# Fitting a helical minibinder to a polyhydroxyalkanoic acid system protein

This site mixes oily side chains with lysines and small polar groups, so a binder has to cover the first without stranding the others away from water or a hydrogen-bond partner. The target is a polyhydroxyalkanoic acid system protein from Hyphomicrobiales, possibly a single domain of it.

Target sequence: MAETVKVDIPHKLTREAARQRINEGFDRIRSEATGGMLKFEDQWSGDHLDFRAGMLGQRIVGRLDILDDHVHVELDLPGFLASLANKVTGKIRSEGTLLLDSKKA

Starting minibinder, 83 residues: HSMKEIRRMKKRIDKVEEEIKGVPNLSAKELRKFIKDVKKFVKVLEEAIEIMGEKDRKIAKKWLGQYSLAVIVLKSILADLEN

Co-folded model of the target and the binder:
């Protein structure tokens, strides 16, 4: 059974700027996916992003919404990874905070 | 590697998963050990799939995908702890 991790990441950007920063972060993930076995897909719909990463028919599925003052992230973890939900939450929060830092160009 | 050995390895991983579920602050050392165990299981699955019957191959492929993804996530978490 999958467990859904939910994280809110504050930001001080415009929605458009936040979207750009997030897309740049996902560009890094796409380019760093090595070995050819990991498939990463994402689709924007306005300020909403659906994304998924998969190997051999198994997937980690996620979504995020960009709001005026924060980004809401949800990630569906497979049952094995559910025991790591707190660590995954922390990782998402720390990486998102850095990505959305208004003092970076 | 036999299906009996593979099931034994799966049971060990399941036990560690349950122990981790109750531990909010896993150390880098504990996490490295767990990653090593999961990577070993993935390698055993990769080798065994070549010689399995159809039923066993389906479950092994499912586990291979799940634990391969798990290694990626666990390594990302470990990198954060070691920064």
């Amino acid at each position: 059974m999958a467990e859904t991790v939910k994280v809110d990441i504050p930001h001080k950007l415009t929605r458009e700027a936040a979207r750009q920063r997030i897309n740049e972060g996902f560009d890094r993930i796409r380019s760093e996916a090595t070995g050819g076995m990991l498939k990463f897909e994402d689709q924007w719909s306005g300020d909403h992003l659906d994304f998924r990463a998969g190997m051999l028919g198994q997937r980690i599925v996620g979504r995020l919404d960009i709001l005026d003052d924060h980004v809401h992230v949800e990630l569906d973890l497979p049952g094995f990874l559910a025991s790591l939900a707190n660590k995954v939450t922390g990782k998402i929060r720390s990486e998102g905070t850095l990505l959305l830092d208004s003092k970076k160009a | 590697h036999s299906m009996k050995e593979i099931r034994r390895m799966k049971k060990r991983i399941d036990k560690v998963e349950e122990e981790i579920k109750g531990v909010p602050n896993l150390s880098a050392k504990e996490l490295r050990k767990f990653i090593k165990d999961v990577k070993k299981f993935v390698k055993v699955l990769e080798e065994a799939i070549e010689i399995m019957g159809e039923k066993d191959r389906k479950i092994a492929k499912k586990w291979l995908g799940q634990y391969s993804l798990a290694v990626i996530v666990l390594k990302s978490i470990l990198a954060d702890l070691e920064n």

All structures and binding effects here are predicted by computer, not measured in a laboratory. Each trial ranks a variant against the working design, the best one up to that point. Mutations are always in the binder.

## Helix 3 and its surroundings

Binder L69, on helix 3, lies against target G54, M55, Q58, R59 and I60. Would ordering L69Y give me a better binder than I have now?

Prediction: No, a worse binder. The variant cannot be placed reliably on the target. Tyrosine may be too large or too polar for the space leucine fills against the target's strands, and L69 stays.

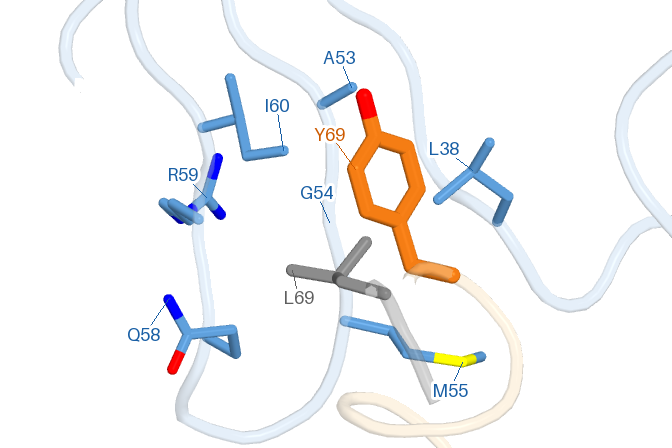
L69Y beside target M55, Q58, R59 and I60, with the old side chain gray, the new one orange and target residues blue. Throughout, dashed lines are the polar contacts of just the one model drawn; only those that persist from model to model count as bonds in the text.

Binder W63 makes no steady contact with the target. Does W63L make this a better or a worse binder?

Prediction: Neither; it stays comparable. Leucine also finds no lasting partner, which probably explains the indifference. The working design keeps W63.

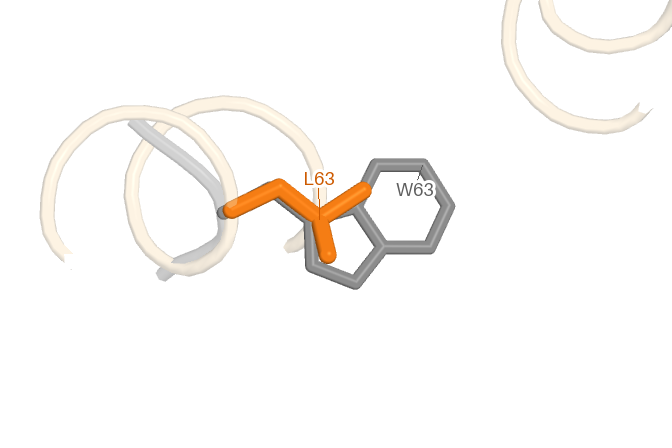
W63L, with no target residue near enough to draw.

Binder loop residue L26 grazes target K87, while binder V73 lightly touches target I60, L81 and V88. Does L26Q+V73W reduce binding?

Prediction: Yes, it reduces it, and no dependable pose emerges. Tryptophan could overcrowd the hydrophobic space around the valine, but the two mutations are not tested apart. Neither is kept.

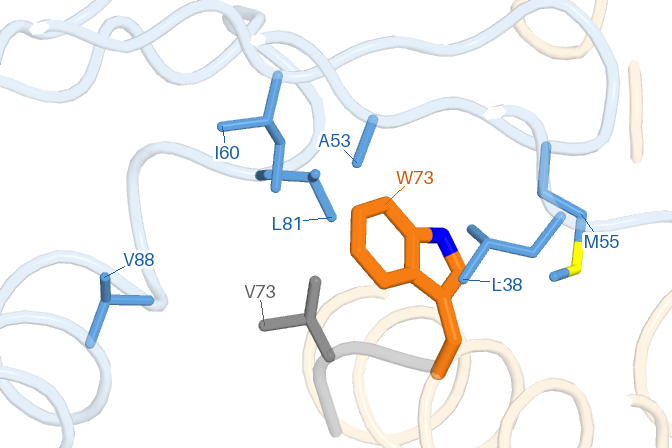
V73W among target L38, M55, I60, L81 and V88.

Binder I77 rests on L84 and K87 of a target helix. Suppose someone swaps in I77F: is that an upgrade for binding?

Prediction: No, more of a wash. Phenylalanine keeps those partners and adds target V88 and K91, but K91 loses its hydrogen bond to the backbone of binder S76 and its packing with binder D80. Gains and losses seem to cancel, and I77 stays.

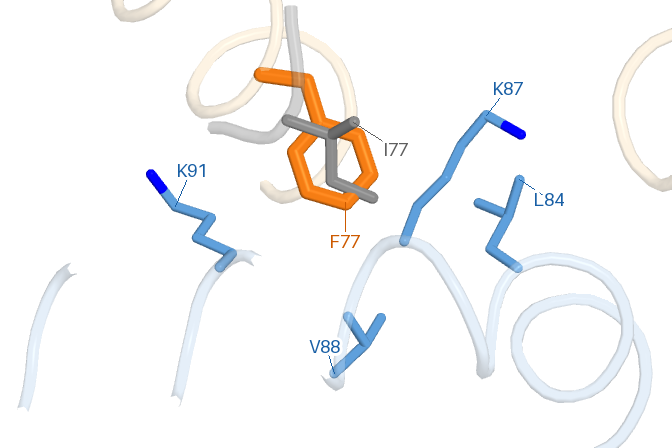
I77F beside target L84, K87, V88 and K91.

Binder E54 has no steady target partner, and binder G65 just brushes target M55, L56 and Q58. Does E54D+G65K leave affinity intact?

Prediction: No, affinity drops, and the binder's placement becomes uncertain. Glycine may let helix 3 approach the target more closely than lysine allows, though E54D could contribute. The pair is set aside.

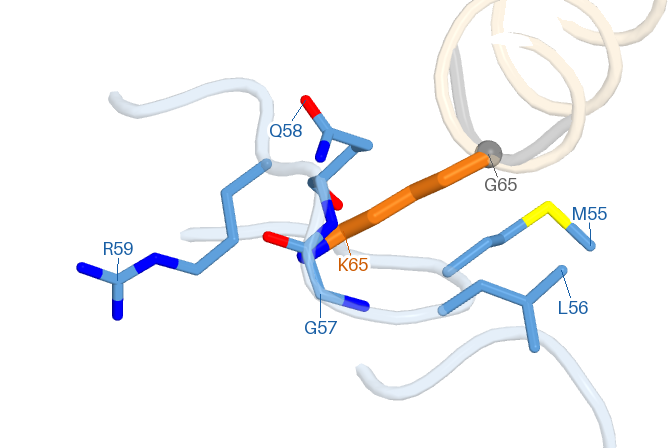
G65K laid onto the earlier design's pose, near target M55, L56, G57 and Q58.

Binder G65 sits by that same stretch, and the backbone of binder S76 hydrogen-bonds to target K91. Is G65R+S76D better, worse or a tie?

Prediction: Worse. With no trustworthy pose, there are no new contacts to read. Both variants with a long, positive side chain at position 65 fare poorly, which suggests crowding, but each carries a second mutation. The starting sequence remains the working design.

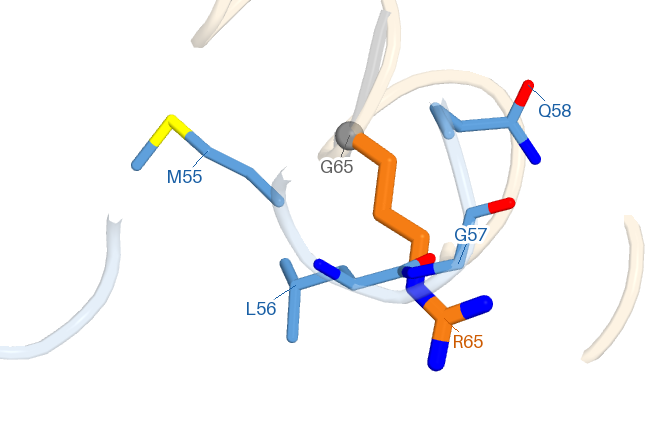
G65R laid onto the earlier design's pose, near target M55, L56, G57 and Q58.

## Along the target helix from F80 to S94

Binder K21, on helix 1, leans on target S83. Would ordering K21G give me a better binder?

Prediction: Yes, a better binder. The glycine backbone hydrogen-bonds to target K87, as does that of binder I20, and binder E17 now meets target L84. Removing a long, positive side chain plausibly lets the target's lysine approach the backbone at the end of helix 1. K21G enters the working design.

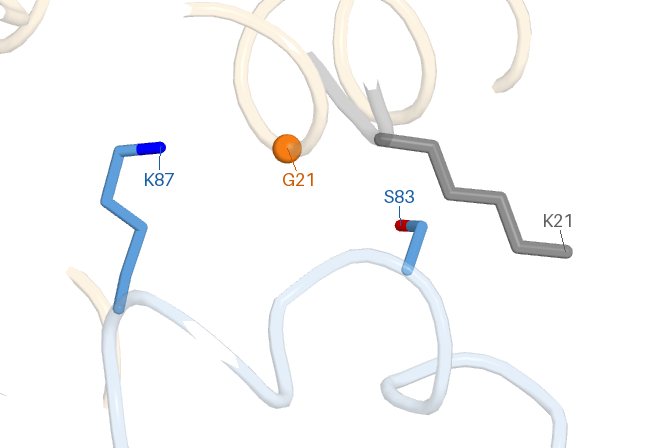
K21G near target S83 and K87, with the old binder laid onto the new pose.

Binder L64 contacts target L56, while binder D80 lies against target K91 and now hydrogen-bonds to target S94. Does L64R+D80S make a better or a worse binder?

Prediction: A worse binder, with no well-defined pose. Arginine puts charge into a leucine-to-leucine contact, and serine removes a negative charge beside a lysine. Either could be responsible, and neither is carried forward.

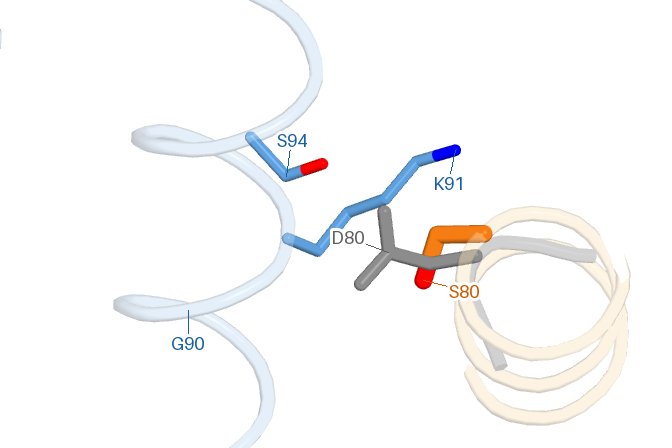
D80S laid onto the earlier design's pose, near target G90, K91 and S94.

Binder E17 sits against target L84. Does E17Q reduce binding to the target?

Prediction: No, it increases it greatly. Glutamine keeps the L84 contact and hydrogen-bonds to target S83 and the backbone of target F80, although binder I20 loses its backbone bond to target K87. Glutamine is about the size of glutamate, but it is neutral and can donate hydrogen bonds, which probably suits a partly covered spot beside a backbone carbonyl. E17Q joins K21G in the working design.

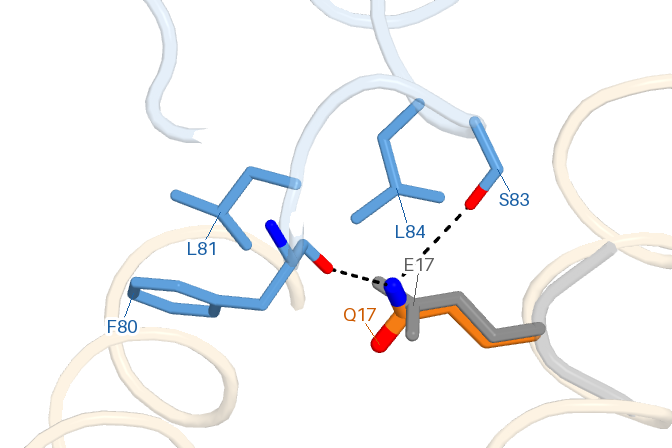
E17Q beside target F80, L81, S83 and L84.

Binder I20 makes only glancing contact with target L84 and K87. Would swapping in I20E be an upgrade for binding?

Prediction: No, a large downgrade. Glutamate finds no steady partner. Binder V23 and I77 gain contact with target L84, but binder Q17 loses its hold on target S83 and L84, and binder G21 loses its bond to target K87. Isoleucine may help position helix 1 so that its neighbors can reach the target, and it is retained.

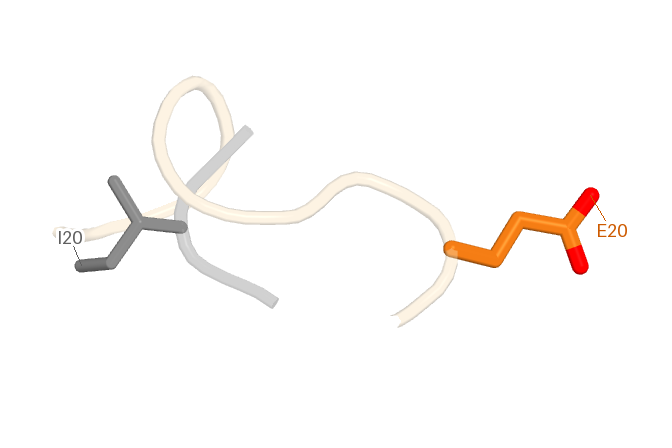
I20E, with the old binder laid onto the new pose and no target residue near enough to draw.

Binder S76 reaches target K91 through a backbone hydrogen bond. Does S76A leave affinity intact?

Prediction: Yes, affinity is intact. Alanine makes the same backbone bond, so the serine hydroxyl appears dispensable. With nothing gained, the working design keeps S76.

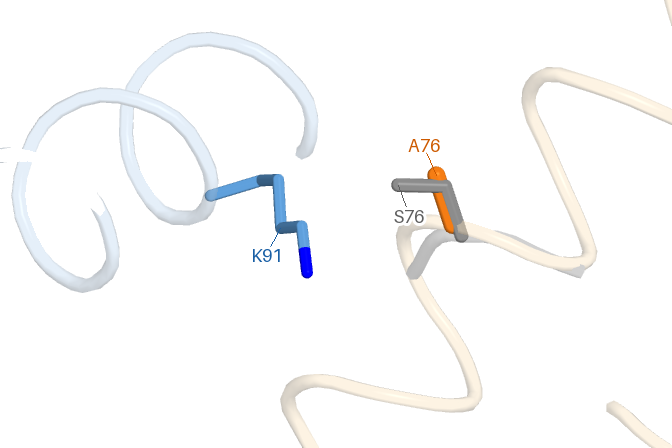
S76A beside target K91.

## Helix 3 at the target's strands

Binder Q66 nestles against target Q58 and F80. Is Q66K better, worse or a tie?

Prediction: Worse. Lysine touches the same residues, while elsewhere binder I20 regains its backbone bond to target K87 and binder Q17 loses its bond to target S83. The added charge may subtly shift how the binder sits. Q66 stays.

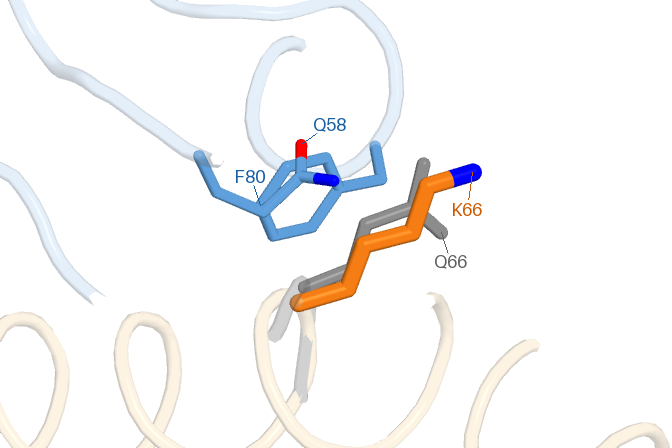
Q66K beside target Q58 and F80.

Binder S68 touches target M55. Would ordering S68K give me a better binder?

Prediction: No, a far worse binder, so S68 stays. Lysine still touches M55, and the contacts do not explain the drop. One possibility is the cost of holding a charge against a hydrophobic surface.

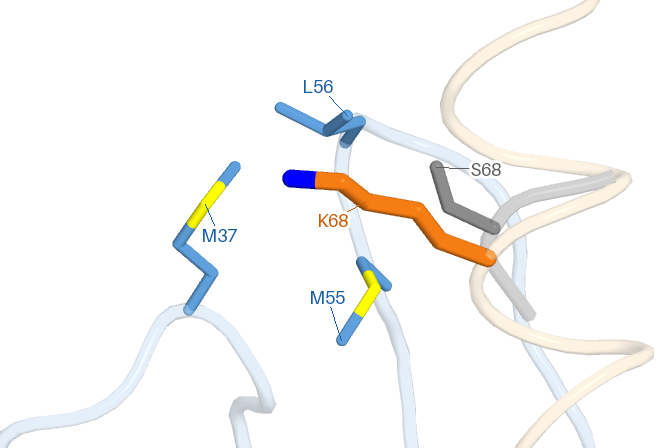
S68K near target M37, M55 and L56.

## The patches around target F80, K87 and L38

Binder Q17 hydrogen-bonds to target S83 and the F80 backbone and rests on target L84; its neighbor E18 only skims S83. Does Q17A+E18K make a better or a worse binder?

Prediction: A far worse binder. Alanine merely touches F80, and lysine still skims S83. Contacts also rearrange: target K87 bonds to the backbone of binder I20 instead of G21, target F80 meets binder Y67 instead of Q66 and L69, and L69 picks up target G54. Losing glutamine's hydrogen bonds is a likely cost, though E18K may share the blame. Neither mutation is kept.

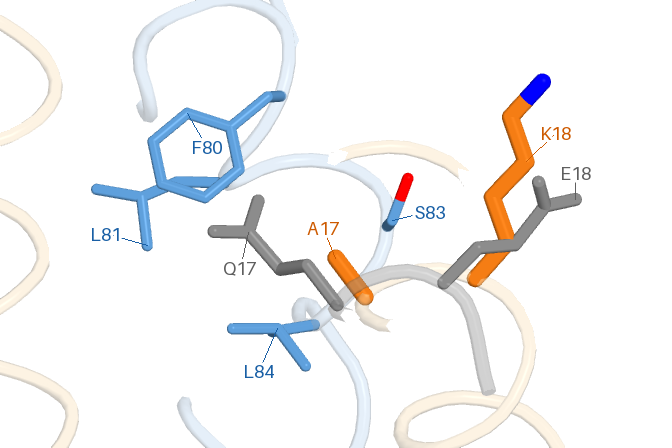
Q17A+E18K beside target F80, L81, S83 and L84.

Binder loop residue V23 hydrogen-bonds to target K87 through its backbone, and binder I72 lies against target L38 and M55. Does V23D+I72F reduce binding?

Prediction: No, it increases it. Aspartate keeps the backbone bond, and phenylalanine stays on L38 while giving up M55. A negative charge near K87 could help, as could a broader hydrophobic face on L38, but the credit cannot be divided. Both mutations enter the working design.

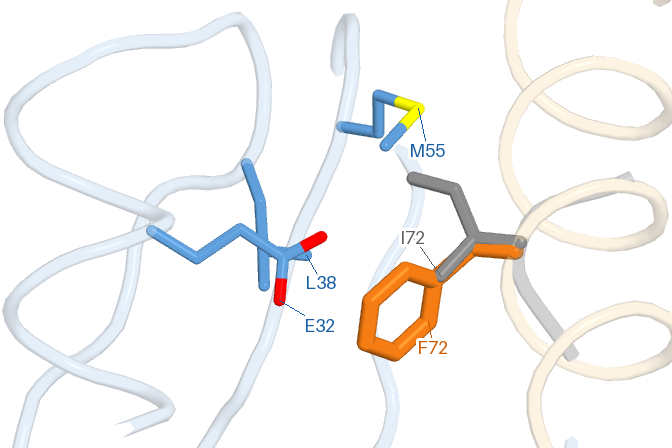
I72F near target E32, L38 and M55.

Binder Q17 still engages target F80, S83 and L84, while binder I49, on helix 2, has no steady target contact. Suppose someone swaps in Q17N+I49V: is that an upgrade for binding?

Prediction: No, a large downgrade. Asparagine keeps the S83 bond and the L84 contact but misses the F80 backbone, and binder I20 regains its backbone bond to target K87. The shorter amide probably lacks the reach, though I49V might also disturb the binder's own packing. The pair is dropped.

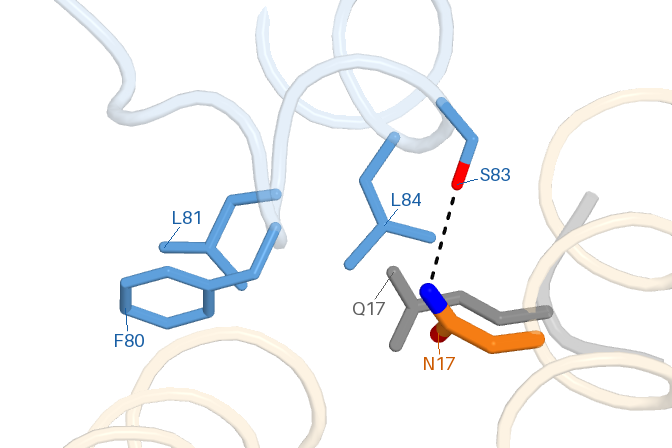
Q17N beside target F80, L81, S83 and L84.

With binder Q17 making those same contacts to target F80, S83 and L84, does Q17S alone leave affinity intact?

Prediction: No, affinity drops. Serine retains only the S83 bond, and the backbone of binder I20 again bonds to target K87. Taken together, the variants suggest that position 17 needs both glutamine's length and its ability to donate a hydrogen bond. Q17 stays.

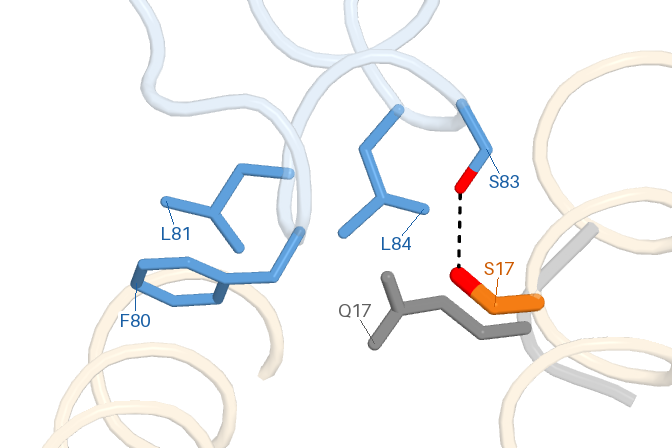
Q17S beside target F80, L81, S83 and L84.

## The whole interface

The best design of the series carries E17Q+K21G+V23D+I72F. It is predicted to bind far better than the start, and its interface is modelled with confidence.

Final sequence: HSMKEIRRMKKRIDKVQEEIGGDPNLSAKELRKFIKDVKKFVKVLEEAIEIMGEKDRKIAKKWLGQYSLAVFVLKSILADLEN

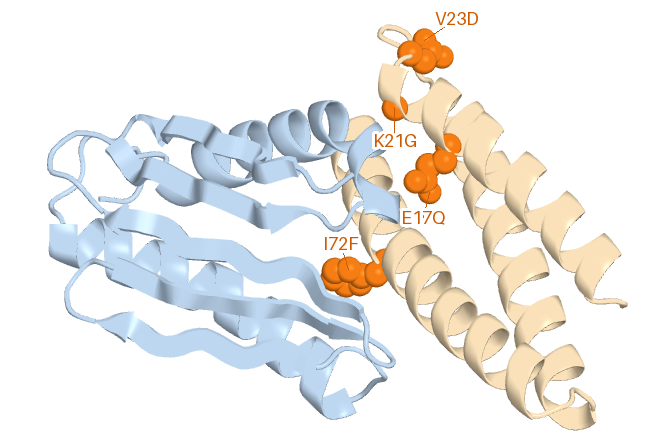
The final complex, with the target pale blue, the binder pale orange and the side chains that differ from the start as orange spheres.

On helix 1, the predictions favor glutamine at binder position 17, reaching target S83 and the F80 backbone, and isoleucine over glutamate at 20. They favor glycine at 21, where the backbone, together with that of D23, receives target K87 while binder L26 rests against it.

On helix 3, the favored design offers a hydrophobic face: binder L64 on target L56, L69 on the strand from Q58 to I60 and on F80, F72 on L38, L74 on L84, and I77 on K87. Polar groups border it, with binder Q66 against target Q58 and F80, the backbone of a serine or alanine at 76 bonded to target K91, and binder D80 meeting target K91 and S94. The support for D23 and F72 applies only to the pair.

The predictions argue against tyrosine at 69, lysine at 66 or 68, negative charge at 17 or 20, and shorter side chains at 17. Less certainly, because those mutations come in pairs, they also favor keeping positions 65 and 73 small and leaving L64 and D80 in place.